# Mutating an antibody Fv against a DUF86 protein

The target is a bacterial DUF86 domain-containing protein.

Target sequence: MKRQRLYLQDMLDSMNRIANYIQGESYDTFVNHQMLVDAVVRNLEIIGEAAGKVSDKLRERVPEVPWKQMKGLRNN

Starting Fv, numbered sequentially along each chain: VH: QVQLQQSGPELVRPGVSVKISCKGSGYTFTKYNIHWVKQSHAKSLEWIGVFLPGRDSENYNQKFKGRATMTVDKSSSTAYMELARLTSEDSAIYYCARAKRYTFVSEPMAYWGQGTSVTVSS VL: DIVLTQSPASLAVSLGQRATISCRASESVGLSSTDYLNWFQQKPGQPPKLLISAASNLESGVPARFIGSGSGTDFSLNIHPVEEDDTAMYFCQQNLLSPRTFGGGTKLEIK

The predicted pose of the binder on its target:
Amino acid sequence: MKRQRLYLQDMLDSMNRIANYIQGESYDTFVNHQMLVDAVVRNLEIIGEAAGKVSDKLRERVPEVPWKQMKGLRNN
Amino acid sequence: QVQLQQSGPELVRPGVSVKISCKGSGYTFTKYNIHWVKQSHAKSLEWIGVFLPGRDSENYNQKFKGRATMTVDKSSSTAYMELARLTSEDSAIYYCARAKRYTFVSEPMAYWGQGTSVTVSS
Amino acid sequence: DIVLTQSPASLAVSLGQRATISCRASESVGLSSTDYLNWFQQKPGQPPKLLISAASNLESGVPARFIGSGSGTDFSLNIHPVEEDDTAMYFCQQNLLSPRTFGGGTKLEIK
């Protein structure tokens, strides 16, 4: 359970980082800021990797997370 | 205005089922999760479960799994909770409650129905 | 299940004074810099009313004299100054992990 909560922590930390990176950005300003785009993509990969490591037991306890879609994020 | 209107009081005998309705208005019904909560006469609150209309899925407190059934009718914007095999311990007030926001994470129960009193008497 | 233990079970506070209600969780309700701990007020014949979310976020329409604090496993609700309208039951509730759980409640009376 403690290791499993760390995977969930990694997912949420990356989601929060993405939200901070895009805060106040328009679509046009975002896509033209290559370092910002790269940071968002990297964090989407982290979400997908961590989501793949979360057990079914923990997934059942956090039903609001769209687990299928989150696990799919690690595919480039 | 977000409003949750529940069905009226139930007086039932032990061993039967009760089905409680919760009609949502003032918002897009299918976007927000609906929770069900029991409050016994000792004032204790117990979470029964949550229904996620956007994914047509549900999650139950293990204490109620197999006895409680949550469903929705999207066309009438109405959620239902049915509790089977009632005993006197099921006498309580039952609430529906809507999540505060439409997000991918857990949200607090911000909007509550008025409650439905269920009395189980022999 | 995450067990929430509230204390005290009841308290009587003079008008204008401070009321403090504690909630201790059996395991951390904190994740990713958010504490999934909420406070509800319930008056007789009414449903619970959400006062505070995420340990310290004051809900719309709730007076600023309600202050939530704490993190991890230890949380408190402070009401200062206490007013007549504050006579109610107060519950903490965690929404980090299913099943969602509530504290046993604290009855506040104005003496």

Every structure and binding outcome here is a computed prediction, not a measurement.

## Trial 1

With heavy-chain F104N/V105R and light-chain L97W, the predicted interaction with the target suffers badly. In the starting design, heavy-chain Phe104 rests against target Pro66 and Met70, heavy-chain Val105 grazes target Leu12, Met15 and Glu64, and light-chain Leu97 lies against target Arg61. The variant cannot be placed reliably, so its contacts are unknown. Polar side chains may suit this largely hydrophobic patch poorly, but no mutation is isolated. The starting design remains the incumbent.

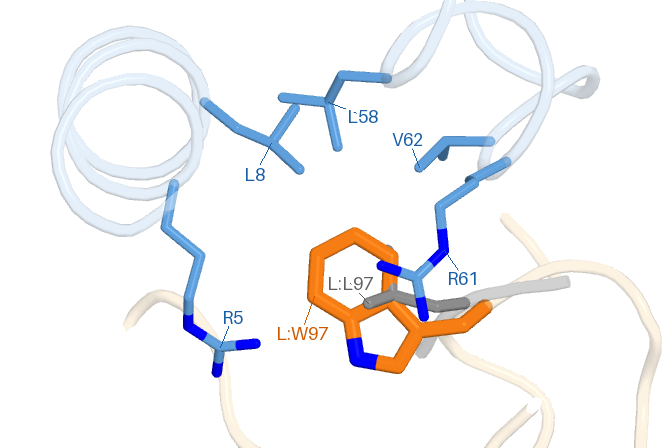
Light-chain L97W, old side chain in gray and new in orange, with target Arg5, Leu8, Leu58, Arg61 and Val62 in blue. The close-ups each come from a single predicted structure, whose polar contacts are dashed; the description keeps to bonds found in a majority of the models.

## Trial 2

Heavy-chain R55Y/V105I with light-chain L97I: probably a far worse binder, as modelled. The incumbent's heavy-chain Arg55 hydrogen-bonds to the backbone of target Pro63, Glu64 and Val65. Tyrosine cannot reproduce arginine's spread of hydrogen-bond donors, which may contribute, but no dependable complex emerges and the other mutations could equally be responsible.

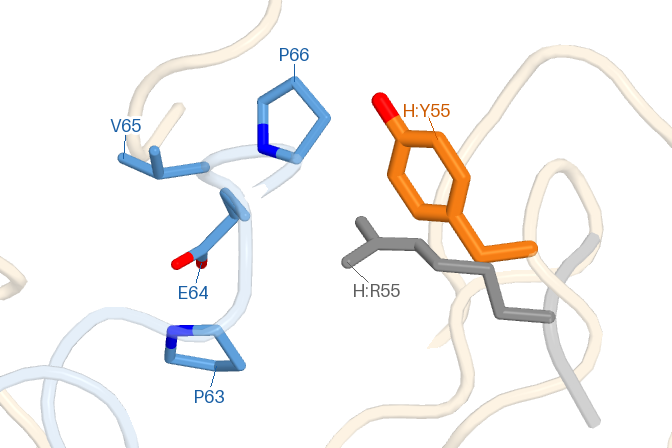
Heavy-chain R55Y with target Pro63, Glu64, Val65 and Pro66.

## Trial 3

Heavy-chain R55E is predicted to make the Fv bind the target worse. Arginine's hydrogen bonds to the target loop disappear, and the glutamate only brushes target Pro66. A carboxylate cannot donate to backbone carbonyls, so the likely cost is losing those bonds with nothing in return. The incumbent stays.

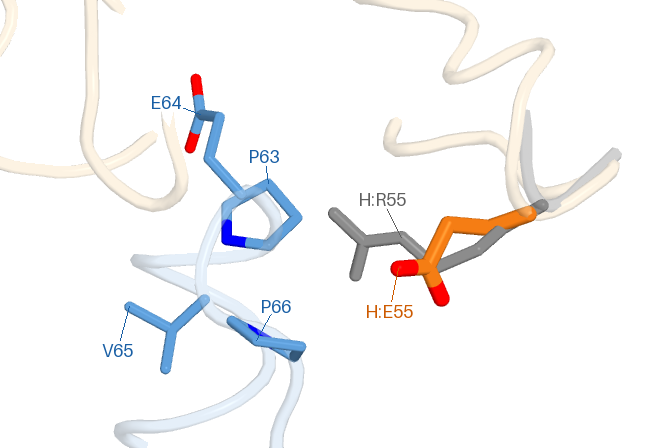
Heavy-chain R55E beside the target loop from Pro63 to Pro66.

## Trial 4

The modelled interaction between the target and the light-chain G30N/L31V/L97F variant suffers greatly. In the incumbent, the backbone of light-chain Gly30 hydrogen-bonds to target Arg5, while light-chain Leu31 nestles against Leu8, Gln9 and Leu12 on the same target helix. Replacing glycine could reshape the binder loop, and valine has less reach than leucine. Without a credible placement, neither effect can be separated from the added bulk at light-chain position 97.

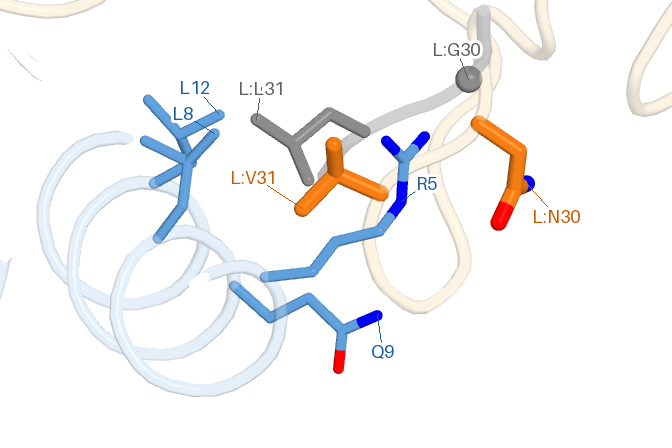
Light-chain G30N/L31V with target Arg5, Leu8, Gln9 and Leu12.

## Trial 5

Light-chain L97I: probably a much worse binder, by prediction. Leucine lies against target Arg61, and with its isomer the Fv has no well-defined position on the target. Size and hydrophobicity hardly change, so shape seems to matter, perhaps because isoleucine branches next to the backbone. This mutation alone could account for the outcome of trial 2.

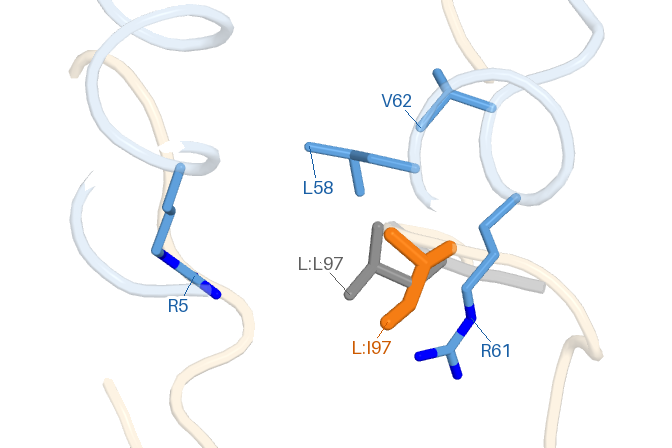
Light-chain L97I with target Arg5, Leu58, Arg61 and Val62.

## Trial 6

Light-chain L31R is expected to make the Fv bind far worse. The leucine that covers target Leu8, Gln9 and Leu12 is gone, and the variant's placement is uncertain. A long, charged side chain probably suits those target leucines poorly, and target Arg5 may repel it.

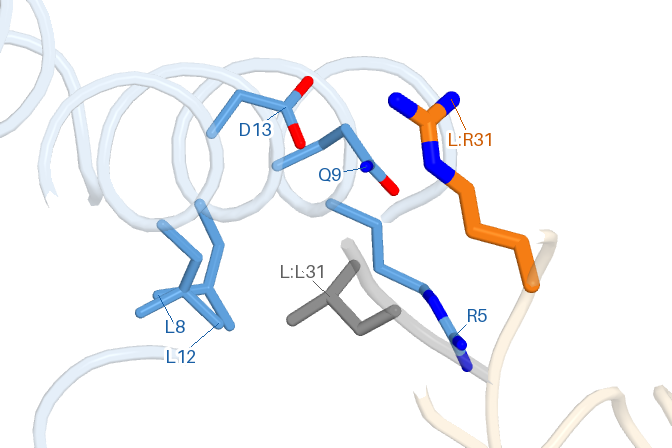
Light-chain L31R laid onto the incumbent's pose, with target Arg5, Leu8, Gln9, Leu12 and Asp13.

## Trial 7

The predicted interaction between the target and the heavy-chain F104M variant is essentially unaffected. Methionine keeps phenylalanine's contacts with target Pro66 and Met70, as well as the main-chain hydrogen bond with target Val65. Another sizeable hydrophobic side chain can apparently do the same job. With no clear gain, the starting design remains the incumbent.

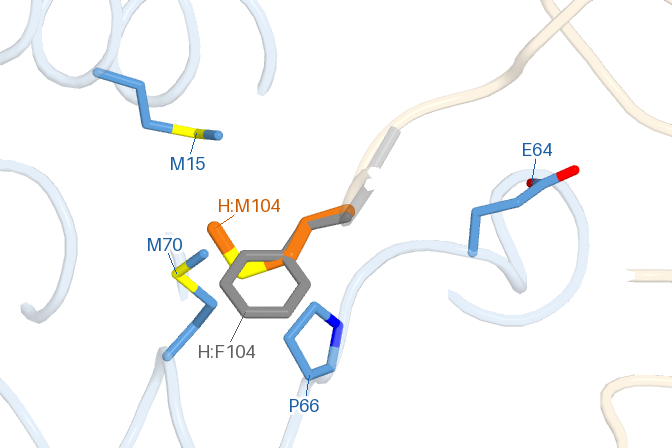
Heavy-chain F104M with target Met15, Glu64, Pro66 and Met70.

## Trial 8

Heavy-chain L52K/R55L with light-chain S28D: probably a far worse binder, as computed. In the incumbent, heavy-chain Leu52 skims target Pro63 and Glu64, and the backbone of light-chain Ser28 hydrogen-bonds to target Arg5. Both new charges have an opposite charge nearby on the target, yet no trustworthy complex results. Losing the hydrogen bonds of heavy-chain Arg55 plausibly contributes, as in trial 3, but the effects are entangled.

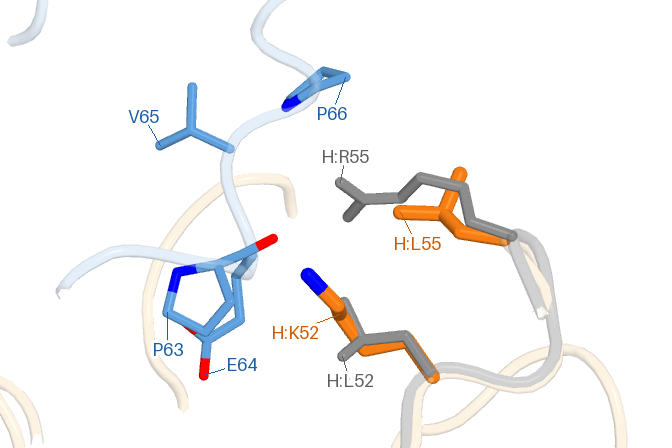
Heavy-chain L52K/R55L laid onto the incumbent's pose, with target Pro63 through Pro66.

## Trial 9

Light-chain S98A is predicted to make the Fv bind better, and this variant becomes the incumbent. Alanine, like serine, sits against target Arg61 and hydrogen-bonds to it through the binder's backbone, so these bonds do not need the hydroxyl. The unchanged contacts do not explain the gain. One possibility is that alanine avoids the cost of partly burying a polar group.

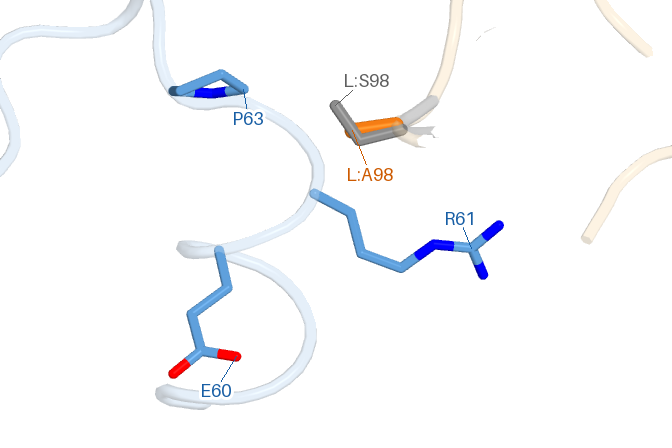
Light-chain S98A with target Glu60, Arg61 and Pro63.

## Trial 10

With heavy-chain L52I/R55E/V105F, the computed interaction with the target benefits. Where valine made only glancing contact, heavy-chain Phe105 settles against target Leu8, Leu12, Val62 and Val65, spanning helix and loop. Heavy-chain Ile52 meets target Pro63 more fully than leucine did. Heavy-chain Glu55 touches target Pro66 without arginine's hydrogen bonds, and heavy-chain Phe104 loses its backbone bond with target Val65.

Since R55E alone is unfavorable, the new hydrophobic packing probably outweighs these losses, though the gain cannot be assigned to any one mutation. All three join light-chain S98A in the new incumbent.

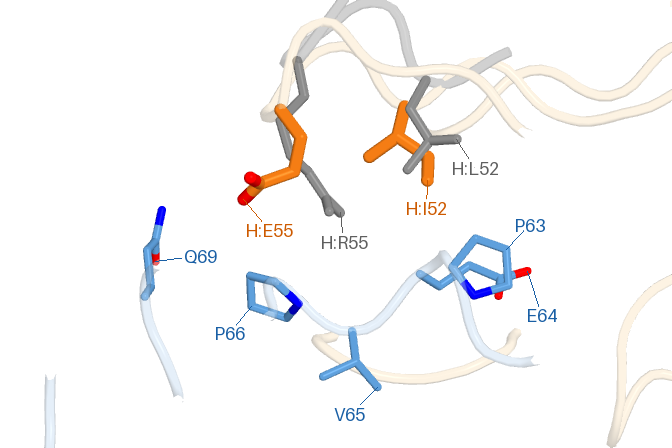
Heavy-chain L52I/R55E with target Pro63, Glu64, Val65, Pro66 and Gln69.

## Trial 11

Heavy-chain F104K with light-chain S28D/L97D: by prediction, probably a much worse binder than the incumbent. Lysine brings charge to where phenylalanine meets target Pro66 and Met70, and aspartate replaces the leucine lying against target Arg61. No reliable arrangement is found. Lost nonpolar packing may outweigh any attraction between the aspartates and target Arg5 and Arg61.

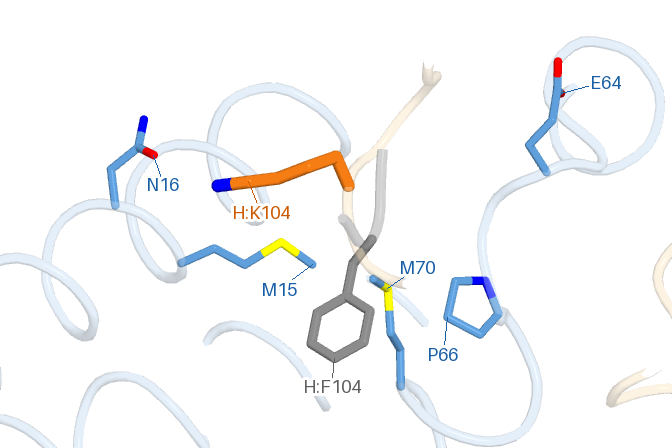
Heavy-chain F104K with target Met15, Asn16, Glu64, Pro66 and Met70.

## Trial 12

Heavy-chain F104W and light-chain S28W/N95H are predicted to make the Fv bind better, and all three are carried forward. Heavy-chain Trp104 retains target Pro66 and Met70 and also reaches target Met11, Leu12, Met15 and Val65. Light-chain Trp28 keeps serine's backbone hydrogen bond to target Arg5, while light-chain position 95 has no consistent target contact before or after.

Elsewhere, target Glu64 gains a hydrogen bond from heavy-chain Asn33 and closer contact with heavy-chain Ile52, while heavy-chain Glu55 stops resting against target Pro66. The broad indole covering a methionine-rich surface is a plausible source of the gain, but it is not tested alone.

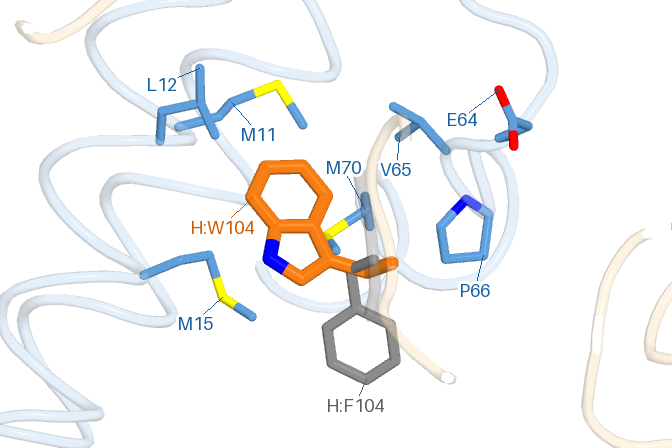
Heavy-chain F104W with target Met11, Leu12, Met15, Val65, Pro66 and Met70.

## Trial 13

The modelled interaction between the target and the light-chain P99R variant suffers severely. Proline only grazes target Arg61, so that contact hardly explains why the variant cannot be positioned with confidence. Proline may hold CDR-L3 in the shape that presents its neighbors to the target, or the new arginine may be repelled by target Arg61.

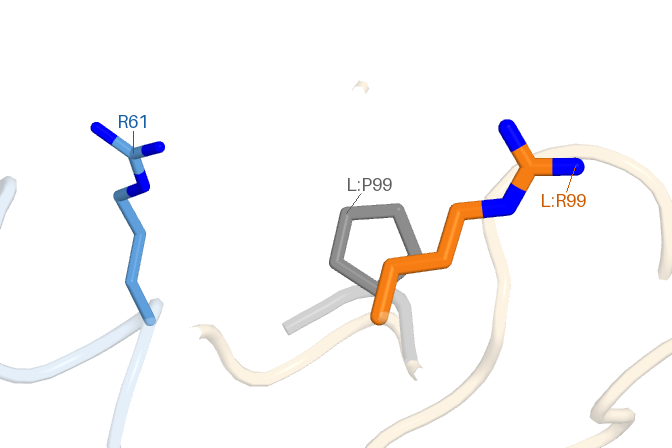
Light-chain P99R with target Arg61.

## Trial 14

Heavy-chain S106V with light-chain L96D/A98Q: probably a far worse binder, as modelled. In the incumbent, heavy-chain Ser106 lightly touches target Glu64, light-chain Leu96 skirts target Arg5, Arg61 and Val62, and light-chain Ala98 fits against target Arg61. Glutamine might crowd that fit, and aspartate might unsettle the binder loop, but there is no dependable structure to distinguish the causes.

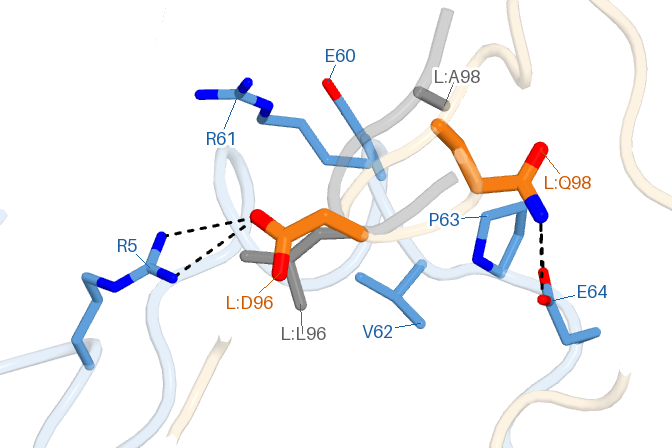
Light-chain L96D/A98Q with target Arg5 and Glu60 through Glu64.

## Trial 15

Heavy-chain N59D/S106L and light-chain L96N are expected to make the Fv bind much worse. Heavy-chain Asn59 hydrogen-bonds to the backbone of target Glu60 and leans on target Pro63. Aspartate removes the amide donor and adds negative charge near an acidic residue. That may be costly, but the variant's contacts are unresolved, and the other two positions also change in the unfavorable trial 14.

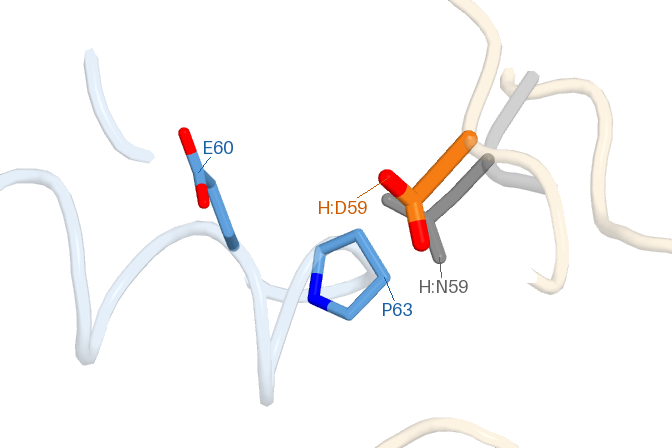
Heavy-chain N59D with target Glu60 and Pro63.

## Trial 16

With heavy-chain I52Y/F105I and light-chain S32F, the predicted interaction suffers heavily. The mutations add bulk beside target Pro63 and Glu64, remove the ring spanning the target's helix and loop, and take away the serine that touches target Leu12 and hydrogen-bonds to target Asp13. Any of these could explain why no convincing complex appears. The incumbent stays.

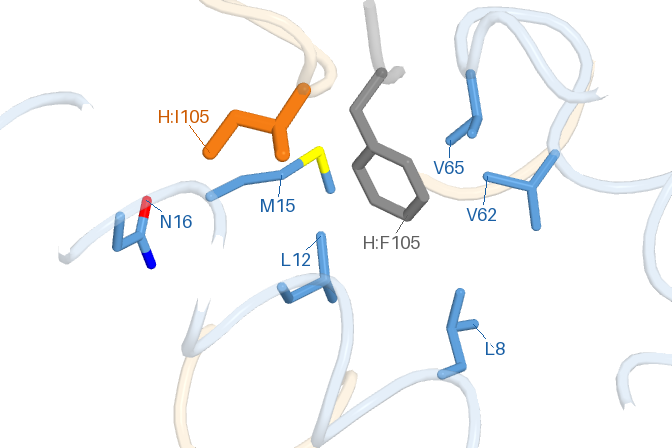
Heavy-chain F105I with target Leu8, Leu12, Met15, Val62 and Val65.

## The resulting design

The best design is the incumbent from trial 12, carrying heavy-chain L52I/R55E/F104W/V105F and light-chain S28W/N95H/S98A. It is predicted to bind far better than the starting Fv, with moderate confidence in the modelled interface.

Final sequence: VH: QVQLQQSGPELVRPGVSVKISCKGSGYTFTKYNIHWVKQSHAKSLEWIGVFIPGEDSENYNQKFKGRATMTVDKSSSTAYMELARLTSEDSAIYYCARAKRYTWFSEPMAYWGQGTSVTVSS VL: DIVLTQSPASLAVSLGQRATISCRASEWVGLSSTDYLNWFQQKPGQPPKLLISAASNLESGVPARFIGSGSGTDFSLNIHPVEEDDTAMYFCQQHLLAPRTFGGGTKLEIK

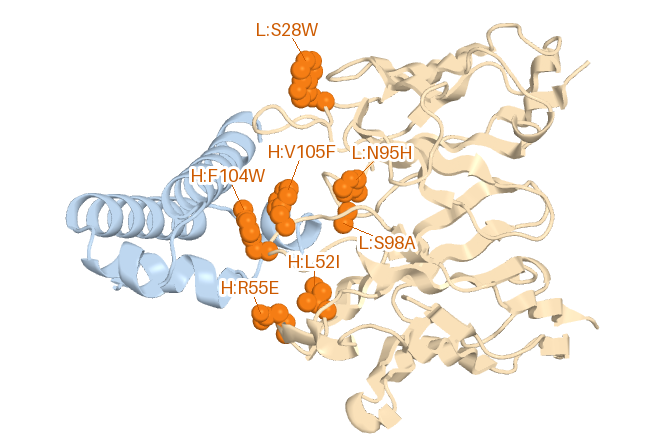
The whole final complex, with the target pale blue, the binder pale orange and side chains that differ from the start as orange spheres.

## What this target wants from a binder

The predictions favor large hydrophobic side chains at heavy-chain positions 104 and 105. Tryptophan and phenylalanine there together cover target Leu8, Met11, Leu12, Met15, Val62, Val65, Pro66 and Met70, although each arrives alongside other mutations. Heavy-chain Ile52 extends the packing to target Pro63 and Glu64, and light-chain Leu31 supplies nonpolar cover for the target helix. Around target Arg61, the favored light-chain residues are leucine at 97, a small alanine at 98 and proline at 99.

The favored design also pairs light-chain Glu27 with target Arg5 and light-chain Arg100 with target Glu64 in salt bridges. Hydrogen bonds link light-chain Ser32 to target Asp13, and heavy-chain Asn33, Glu55 and Asn59 to target Glu64, Gln69 and the Glu60 backbone, respectively. The individual worth of these bonds is untested.

The predictions argue against light-chain L31R, L97I and P99R, and against heavy-chain R55E on its own. Less directly, the combined mutations advise against trading hydrophobic packing for polar or charged side chains, even where the target offers an opposite charge nearby.